# Supplementary Note: Sequence changes in a minibinder against the IrrE N-terminal-like domain-containing protein from Actinomycetes

Target, IrrE N-terminal-like domain-containing protein: MGGIDYAPDEREEVAMSGSPLLGMTVGQIREKARADAARVLRETWGSPPAVPVQPVNIARALGLGVFSAELGDDAWGMLIGSSAGVDIYLDRDQPTNRFRFSCAHEIGHFVHRDADIEADQAFVDKRSDAGHGRADEIFANEFAASLLMPEAHFVSAVRAGEDNYDLAQRFDVSLQAVQLRRHHLNL

Starting binder, the first parent: MKRKTKKFRLDLDLDDTDEEVEEFGDRFIEAIKVQEKYYSPNITVTVESVVVIESEDSKAVEVYVIIEE

All structures and all changes in binding described here were computed; none was measured.

## Strand 1 and the first half of the helix 1 contact face

The first step made the mutation Lys6Pro in strand 1 of the binder. Predicted binding was unchanged, and the parent was kept. Lys6 had no steady contact with the target, and neither did Pro6. A side chain that touches nothing has little to lose, which probably accounts for the result.

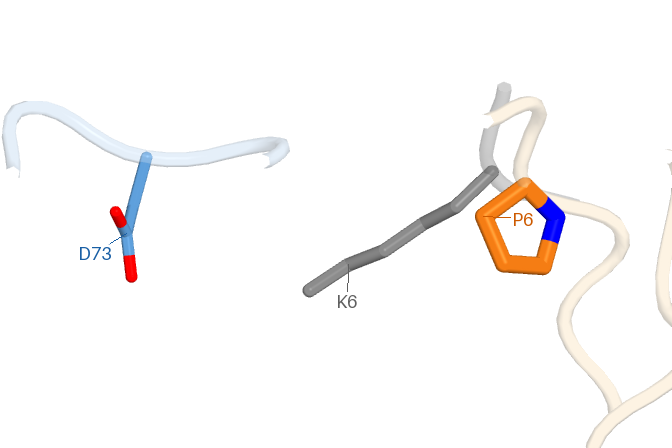
Close-up of Lys6Pro, with the old binder side chain in gray, the new one in orange and target residue Asp73 in blue. The close-ups each come from a single predicted structure, whose polar contacts are dashed; the discussion ignores those that don't recur across predictions.

The second step combined Lys6Gln with Phe28Leu, the latter in helix 1. The double mutant was far less likely to bind, by the model, so the parent stayed in place. In the parent, binder Phe28 lay against target Ala69 and Tyr89, while Lys6 still had no steady partner. With both mutations present, the binder could no longer be placed on the target with confidence, so there were no new contacts to compare. Leucine lacks the aromatic ring that phenylalanine offers to Tyr89, and this may have mattered, but the pair was not separated.

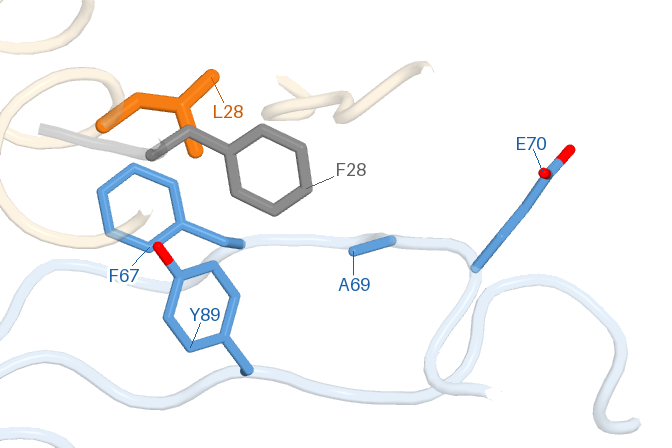
Close-up of Phe28Leu in the binder, with target residues Phe67, Ala69, Glu70 and Tyr89.

Phe8Trp, in strand 1, was the mutation in the third step. It was computed to be strongly unfavorable and was not carried forward. Phe8 had packed against target Leu71. Trp8 lost that contact and made only a marginal one with target Glu70, while the whole binder shifted on the surface. Elsewhere, binder Glu30 gained a side-chain hydrogen bond to the backbone of target Ser83, and binder Arg27 lost its packing on target Ala84. The larger tryptophan may simply not have fitted where phenylalanine did.

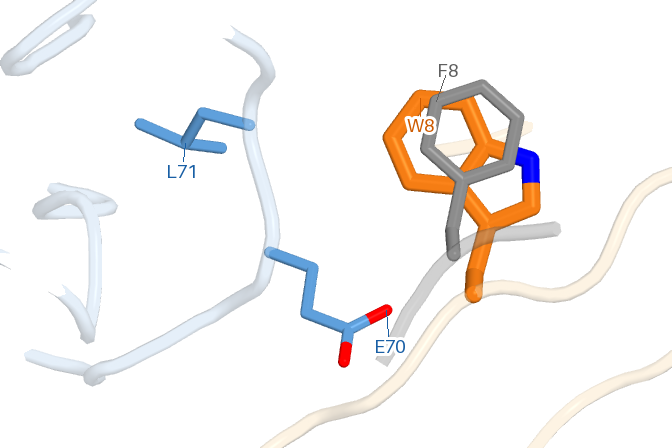
Close-up of Phe8Trp in the binder, with target residues Glu70 and Leu71.

The fourth step joined two helix 1 mutations, Phe28Ile/Glu30Leu. Predicted binding was greatly reduced, and the parent was retained. Phe28 had covered target Ala69 and Tyr89, and Glu30 had rested against target Ser82. No reliable placement was found for the double mutant. Isoleucine removes an aromatic ring and leucine removes a charge beside a polar serine; either loss, or both, could have contributed.

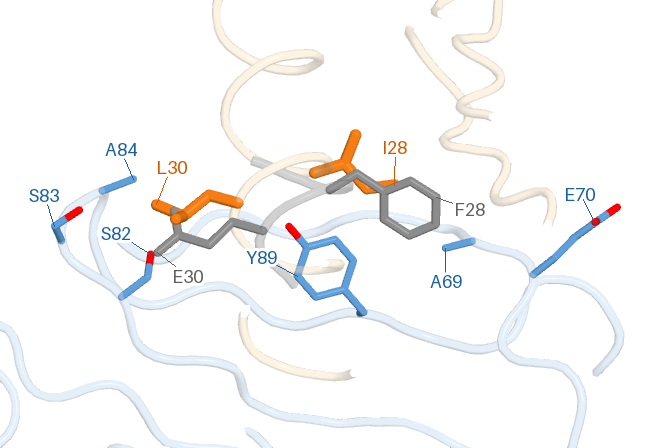
Close-up of Phe28Ile and Glu30Leu in the binder, with target residues Ala69, Glu70, Ser82, Ser83, Ala84 and Tyr89.

## Helix position 35 and strand position 11

In the fifth step, Gln35Arg in helix 1 was combined with Lys59Leu in strand 3. The pair was computed to be favorable, by a plain margin, and became the new parent. Gln35 had only packed on target Met78. Arg35 kept that contact and added a salt bridge with target Asp73, packing on the same residue, and a side-chain hydrogen bond to the backbone of target Leu71. Position 59 had no steady target contact before or after. Binder Glu30 also gained hydrogen bonds to the side chain and backbone of target Ser83, and binder Val34 now reached target Gln121. The contacts point to the positive charge of Arg35 meeting the negative Asp73, although the two mutations were not tested apart.

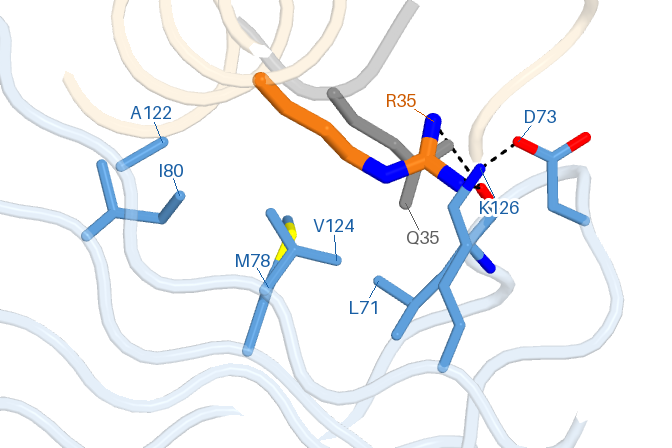
Close-up of Gln35Arg in the binder, with target residues Leu71, Asp73, Met78, Ile80, Ala122, Val124 and Lys126.

The sixth step tested Asp11Thr in strand 1 of this new parent. The mutant was less likely to bind, by the model, and was set aside. Asp11 had paired with target Ser68 through a backbone-to-backbone hydrogen bond, made a further hydrogen bond to the same serine, and formed a salt bridge with target Arg92. Thr11 kept the backbone pairing and the packing on Ser68, but had only a hydrogen bond to Arg92 in place of the salt bridge. Binder Arg9 stopped packing on Arg92, and Val34 lost Gln121. The missing negative charge opposite Arg92 is the likeliest reason.

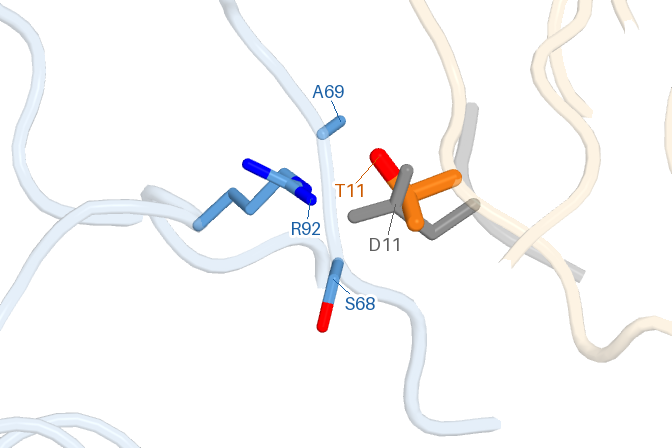
Close-up of Asp11Thr in the binder, with target residues Ser68, Ala69 and Arg92.

## The middle of the helix 1 contact face

Arg27Tyr was the mutation in the seventh step. Predicted binding was greatly reduced, and the parent did not change. Arg27 had packed on target Phe67 and Ala84 and formed a salt bridge with target Asp87. Tyr27 kept only the contact with Ala84. A neutral tyrosine cannot replace the charge pairing with Asp87, which probably explains much of the loss.

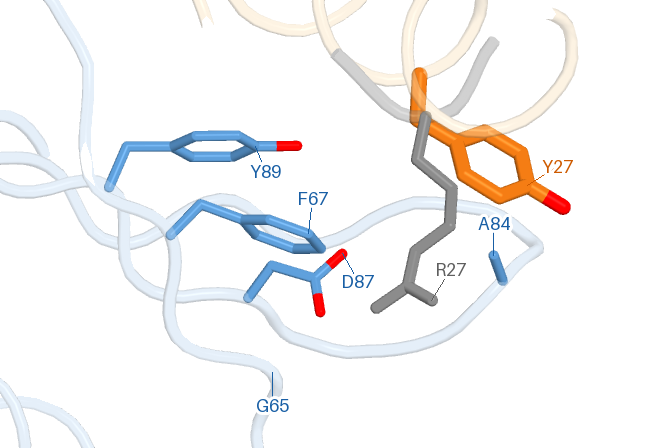
Close-up of Arg27Tyr in the binder, with target residues Gly65, Phe67, Ala84, Asp87 and Tyr89.

The eighth step made Ala31Thr/Tyr39Glu, two mutations in helix 1. Together they were computed to be strongly unfavorable, and the parent was kept. Thr31 held the packing of Ala31 on target Ile80 and Tyr89 and even added a hydrogen bond to Tyr89. Tyr39 had packed on target Val124 and Lys126; Glu39 formed a salt bridge with Lys126 but lost the contact with Val124 and sat near the like-charged Asp74 of the target. Binder Lys6, which in this parent had formed a salt bridge with target Asp73, lost it, and Val34 lost its packing on Ile80. Binder Glu36 also moved away from the like charge of Asp73. The negative charge brought in at position 39 may have suited this acidic neighborhood poorly, but the share of each mutation is unknown.

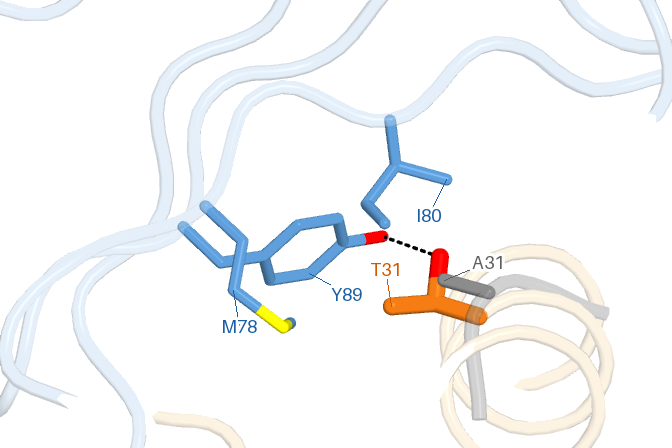
Close-up of Ala31Thr in the binder, with target residues Met78, Ile80 and Tyr89.

The ninth step paired Lys7Glu in strand 1 with Ala31Leu in helix 1. By the model, the result was far less likely to bind, and it was not carried forward. Lys7 had grazed target Glu70 and Gly72, and Glu7 had no steady contact. Leu31 still packed on Ile80 and Tyr89 and reached target Met78 as well. Even so, binder Arg27 lost its packing on Phe67, and Glu30 lost both its packing on Ser82 and its hydrogen bond to the backbone of Ser83. The bulk of leucine may have pushed these neighbors out of place, though the change at position 7 cannot be excluded as a cause.

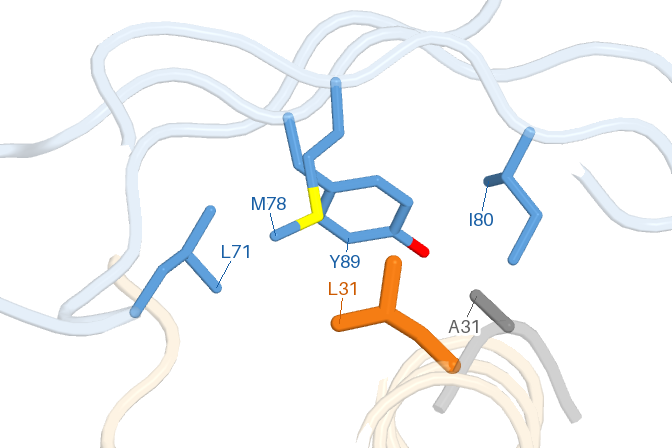
Close-up of Ala31Leu in the binder, with target residues Leu71, Met78, Ile80 and Tyr89.

The tenth step brought together Phe28Leu and Arg35Tyr. Predicted binding fell by a large margin, and the parent remained. Leu28 packed on target Phe67 instead of Ala69 and Tyr89. Tyr35 packed on Met78 and Ile80, but the salt bridge with Asp73 and the hydrogen bond to the backbone of Leu71 were gone. The binder also shifted, and strand 1 lost several contacts: the Lys6 salt bridge with Asp73, the packing of Phe8 on Leu71, and the backbone pairing of Arg9 with Glu70. Losing the charge at position 35 is a plausible contributor, but the result belongs to the pair.

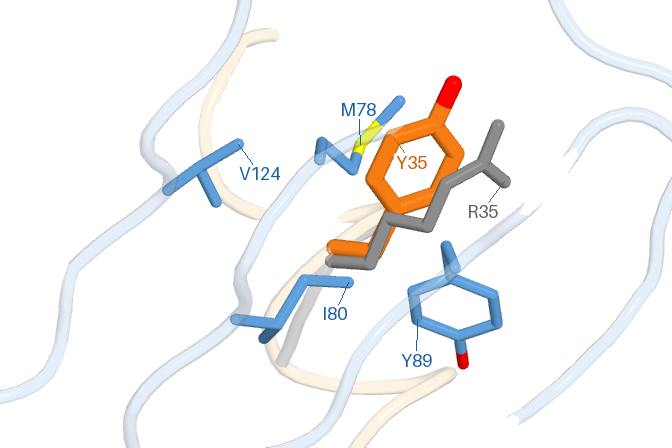
Close-up of Arg35Tyr, with the old binder laid onto the new pose and target residues Met78, Ile80, Tyr89 and Val124.

## Leu10 and its helix neighbors

Leu10Tyr, in strand 1, was tested alone in the eleventh step. It was computed to be strongly unfavorable, so the parent stood. Leu10 had packed on target Phe67 and Tyr89. With tyrosine there, no trustworthy placement of the binder was obtained. The new side chain is larger and carries a polar hydroxyl, and a greasy contact of limited size may not have accommodated it.

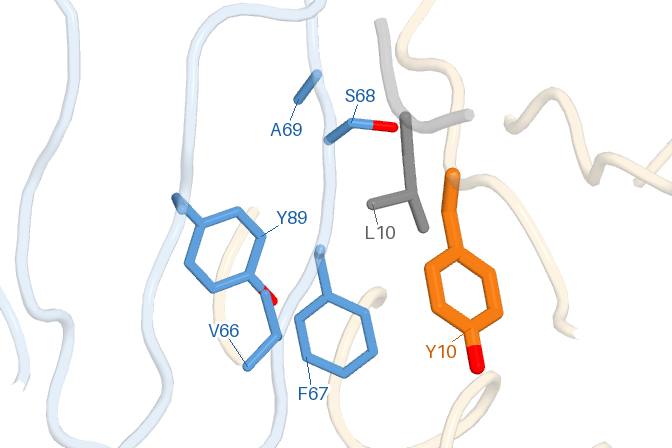
Close-up of Leu10Tyr in the binder, with target residues Val66, Phe67, Ser68, Ala69 and Tyr89.

The twelfth step made the neighboring helix mutations Glu30Tyr/Ala31Asp. The double mutant was much less likely to bind, by the model, and was discarded. Tyr30 packed on target Ser82 and Ala84 but lost both hydrogen bonds that Glu30 had made to Ser83. Asp31 kept the packing on Ile80 and Tyr89 and added a hydrogen bond to Tyr89, yet it lay close to target Asp87, which has the same charge. Binder Arg27 gained packing on Asp87 and lost it on Ala84, Arg9 lost its packing on Arg92, and Lys6 lost its salt bridge with Asp73. Repulsion between Asp31 and Asp87 may have played a part, alongside whatever Tyr30 cost.

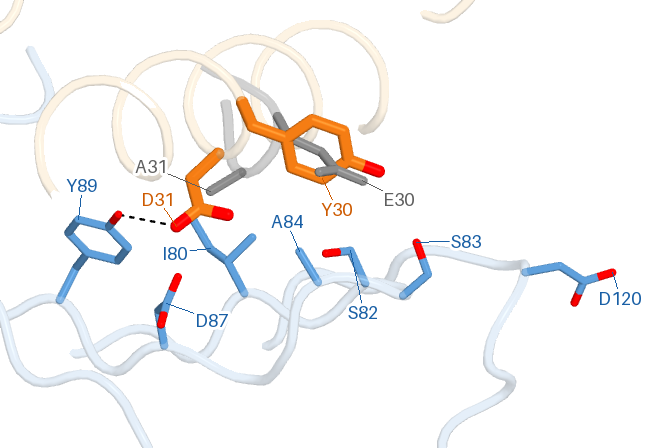
Close-up of Glu30Tyr and Ala31Asp in the binder, with target residues Ile80, Ser82, Ser83, Ala84, Asp87, Tyr89 and Asp120.

Arg35Phe was the single mutation of the thirteenth step. Predicted binding was greatly reduced, and the parent kept its arginine. Phe35 packed on Met78 alone, without the salt bridge to Asp73 or the hydrogen bond to the Leu71 backbone. Binder Arg27 gained a side-chain hydrogen bond to the backbone of Ala84 but left Phe67; Val34 gained packing on Ser82 while Glu30 lost it; and Lys6 lost its salt bridge with Asp73. Because phenylalanine has no charge to offer Asp73, the loss is most simply read as electrostatic.

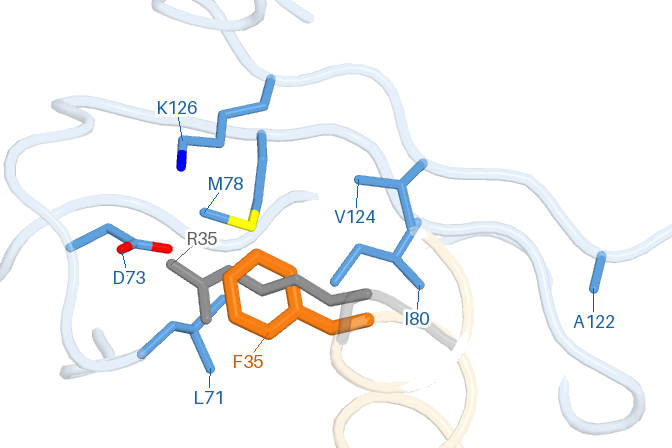
Close-up of Arg35Phe in the binder, with target residues Leu71, Asp73, Met78, Ile80, Ala122, Val124 and Lys126.

In the fourteenth step, Leu10Met was combined with Tyr39Glu. The pair was computed to be unfavorable, by a plain rather than a large margin, and was not adopted. Met10 still packed on Phe67 but no longer on Tyr89. Glu39 exchanged packing on Val124 and Lys126 for a salt bridge with Lys126. Three strand 1 contacts also disappeared: Lys6 with Asp73, Phe8 with Leu71, and Arg9 with Arg92. Reduced nonpolar and aromatic packing fits the outcome, but it arose at both mutated positions.

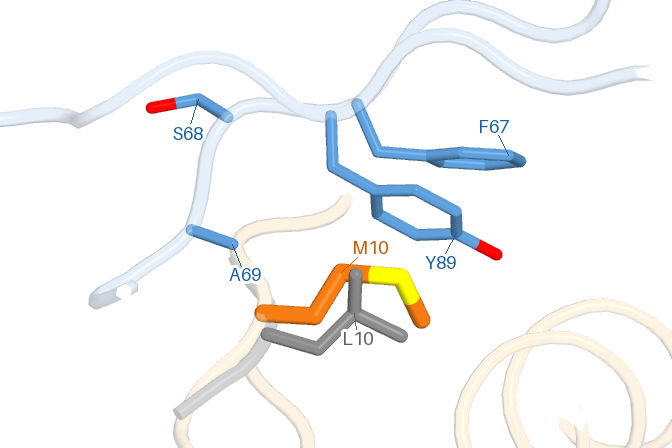
Close-up of Leu10Met in the binder, with target residues Phe67, Ser68, Ala69 and Tyr89.

## The far end of the helix 1 contact face

The fifteenth step was Val34Ile. Predicted binding was improved, by a plain margin, and the mutant became the parent. Val34 had packed on target Ile80, Asp120, Gln121 and Ala122. Ile34 kept the first three and exchanged Ala122 for Ser82. Isoleucine is slightly larger than valine and equally nonpolar, so it may have filled this part of the interface more fully.

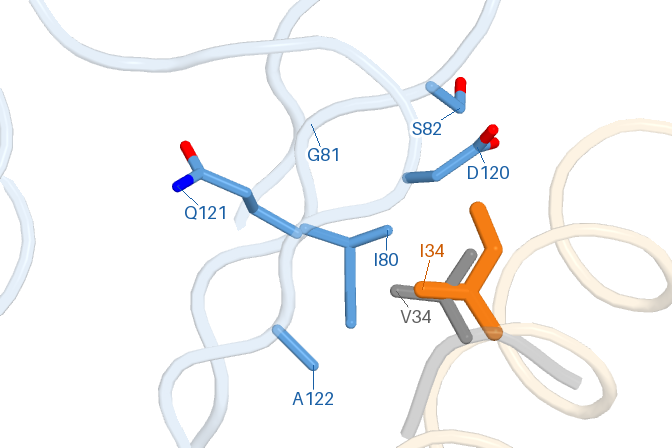
Close-up of Val34Ile in the binder, with target residues Ile80, Gly81, Ser82, Asp120, Gln121 and Ala122.

Tyr38His followed in the sixteenth step. This mutant was more likely to bind, by the model, again by a plain margin, and it replaced the parent. Tyr38 had made only slight contact with target Ala122, whereas His38 packed on it. The neighboring binder residue Tyr39 gained a hydrogen bond to Asp73. These changes agree with the outcome but are modest, and they do not fully explain it.

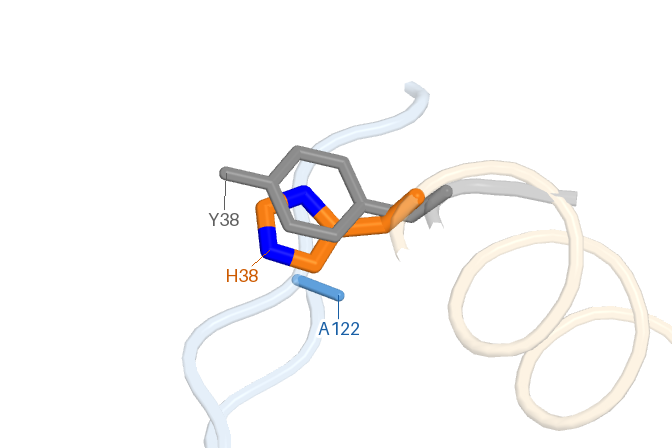
Close-up of Tyr38His in the binder, with target residue Ala122.

The seventeenth step returned to position 27 with Arg27Met. The mutation was computed to be strongly unfavorable, and the parent was left as it was. Met27 kept the packing on Phe67 and Ala84 but not the salt bridge with Asp87. Binder Arg35 also lost its packing on Val124, and Tyr39 lost its hydrogen bond to Asp73. Since the nonpolar contacts survived, the missing positive charge is the likeliest cause.

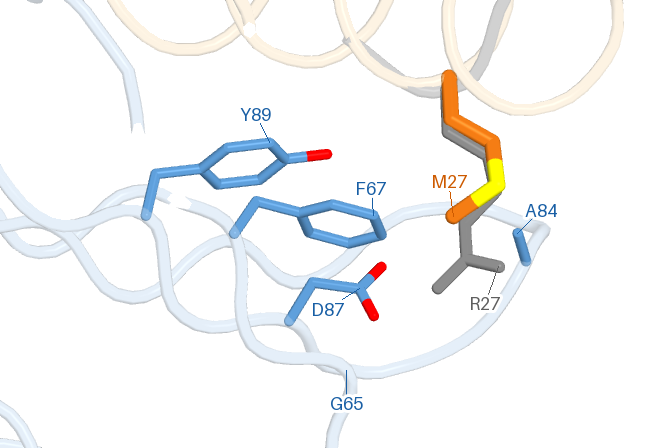
Close-up of Arg27Met in the binder, with target residues Gly65, Phe67, Ala84, Asp87 and Tyr89.

## The best design and what this target wants

The best design was the parent left after the seventeenth step. It differed from the starting binder by Gln35Arg, Lys59Leu, Val34Ile and Tyr38His, and its predicted binding was improved by a large margin overall.

Best design: MKRKTKKFRLDLDLDDTDEEVEEFGDRFIEAIKIREKHYSPNITVTVESVVVIESEDSLAVEVYVIIEE

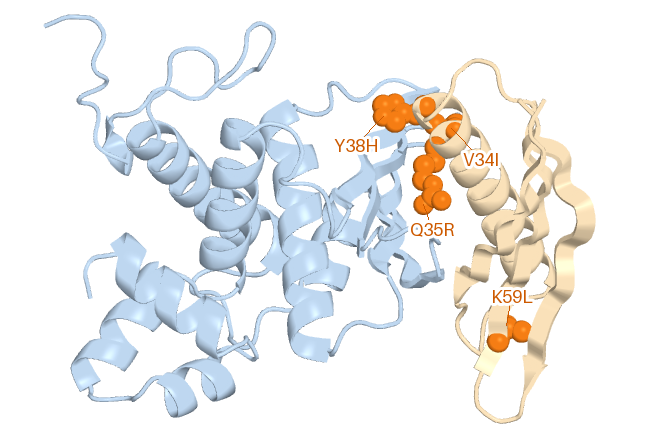
The whole complex, with the target in pale blue, the binder in pale orange, and the side chains that differ from the starting binder as orange spheres.

The predictions favor a binder that lays strand 1 and one face of helix 1 on the target, with charges matched at the rim and compact nonpolar side chains between them. Arginine is the clearest need at position 27, facing Asp87: tyrosine and methionine each failed there alone, even though methionine kept the packing. Position 35 also favors arginine, facing Asp73 and the Leu71 backbone, and phenylalanine alone was much worse. At position 11, aspartate suits Arg92 and Ser68 better than threonine.

Among the nonpolar positions, the predictions favor phenylalanine over tryptophan at position 8, beside Leu71, and leucine over tyrosine at position 10, beside Phe67 and Tyr89. Isoleucine improved on valine at position 34, and histidine on tyrosine at position 38, for reasons less clear in the second case.

Other lessons are more tentative, because the mutations came in pairs. Phenylalanine at 28, glutamate at 30, alanine at 31 and tyrosine at 39 all appear worth keeping, since every combination that replaced them was predicted to be worse. Lys59Leu cannot be credited separately from Gln35Arg. Lys6 could be replaced by proline without cost in the starting binder, but it later formed a salt bridge with Asp73, and its value there was not tested alone.

What to avoid, then, is removing a charge that faces an opposite charge on the target, adding negative charge near Asp73, Asp74 or Asp87, and forcing larger side chains into strand positions 8 and 10. New contacts alone are a poor guide: several mutants gained some and were still predicted to bind less well.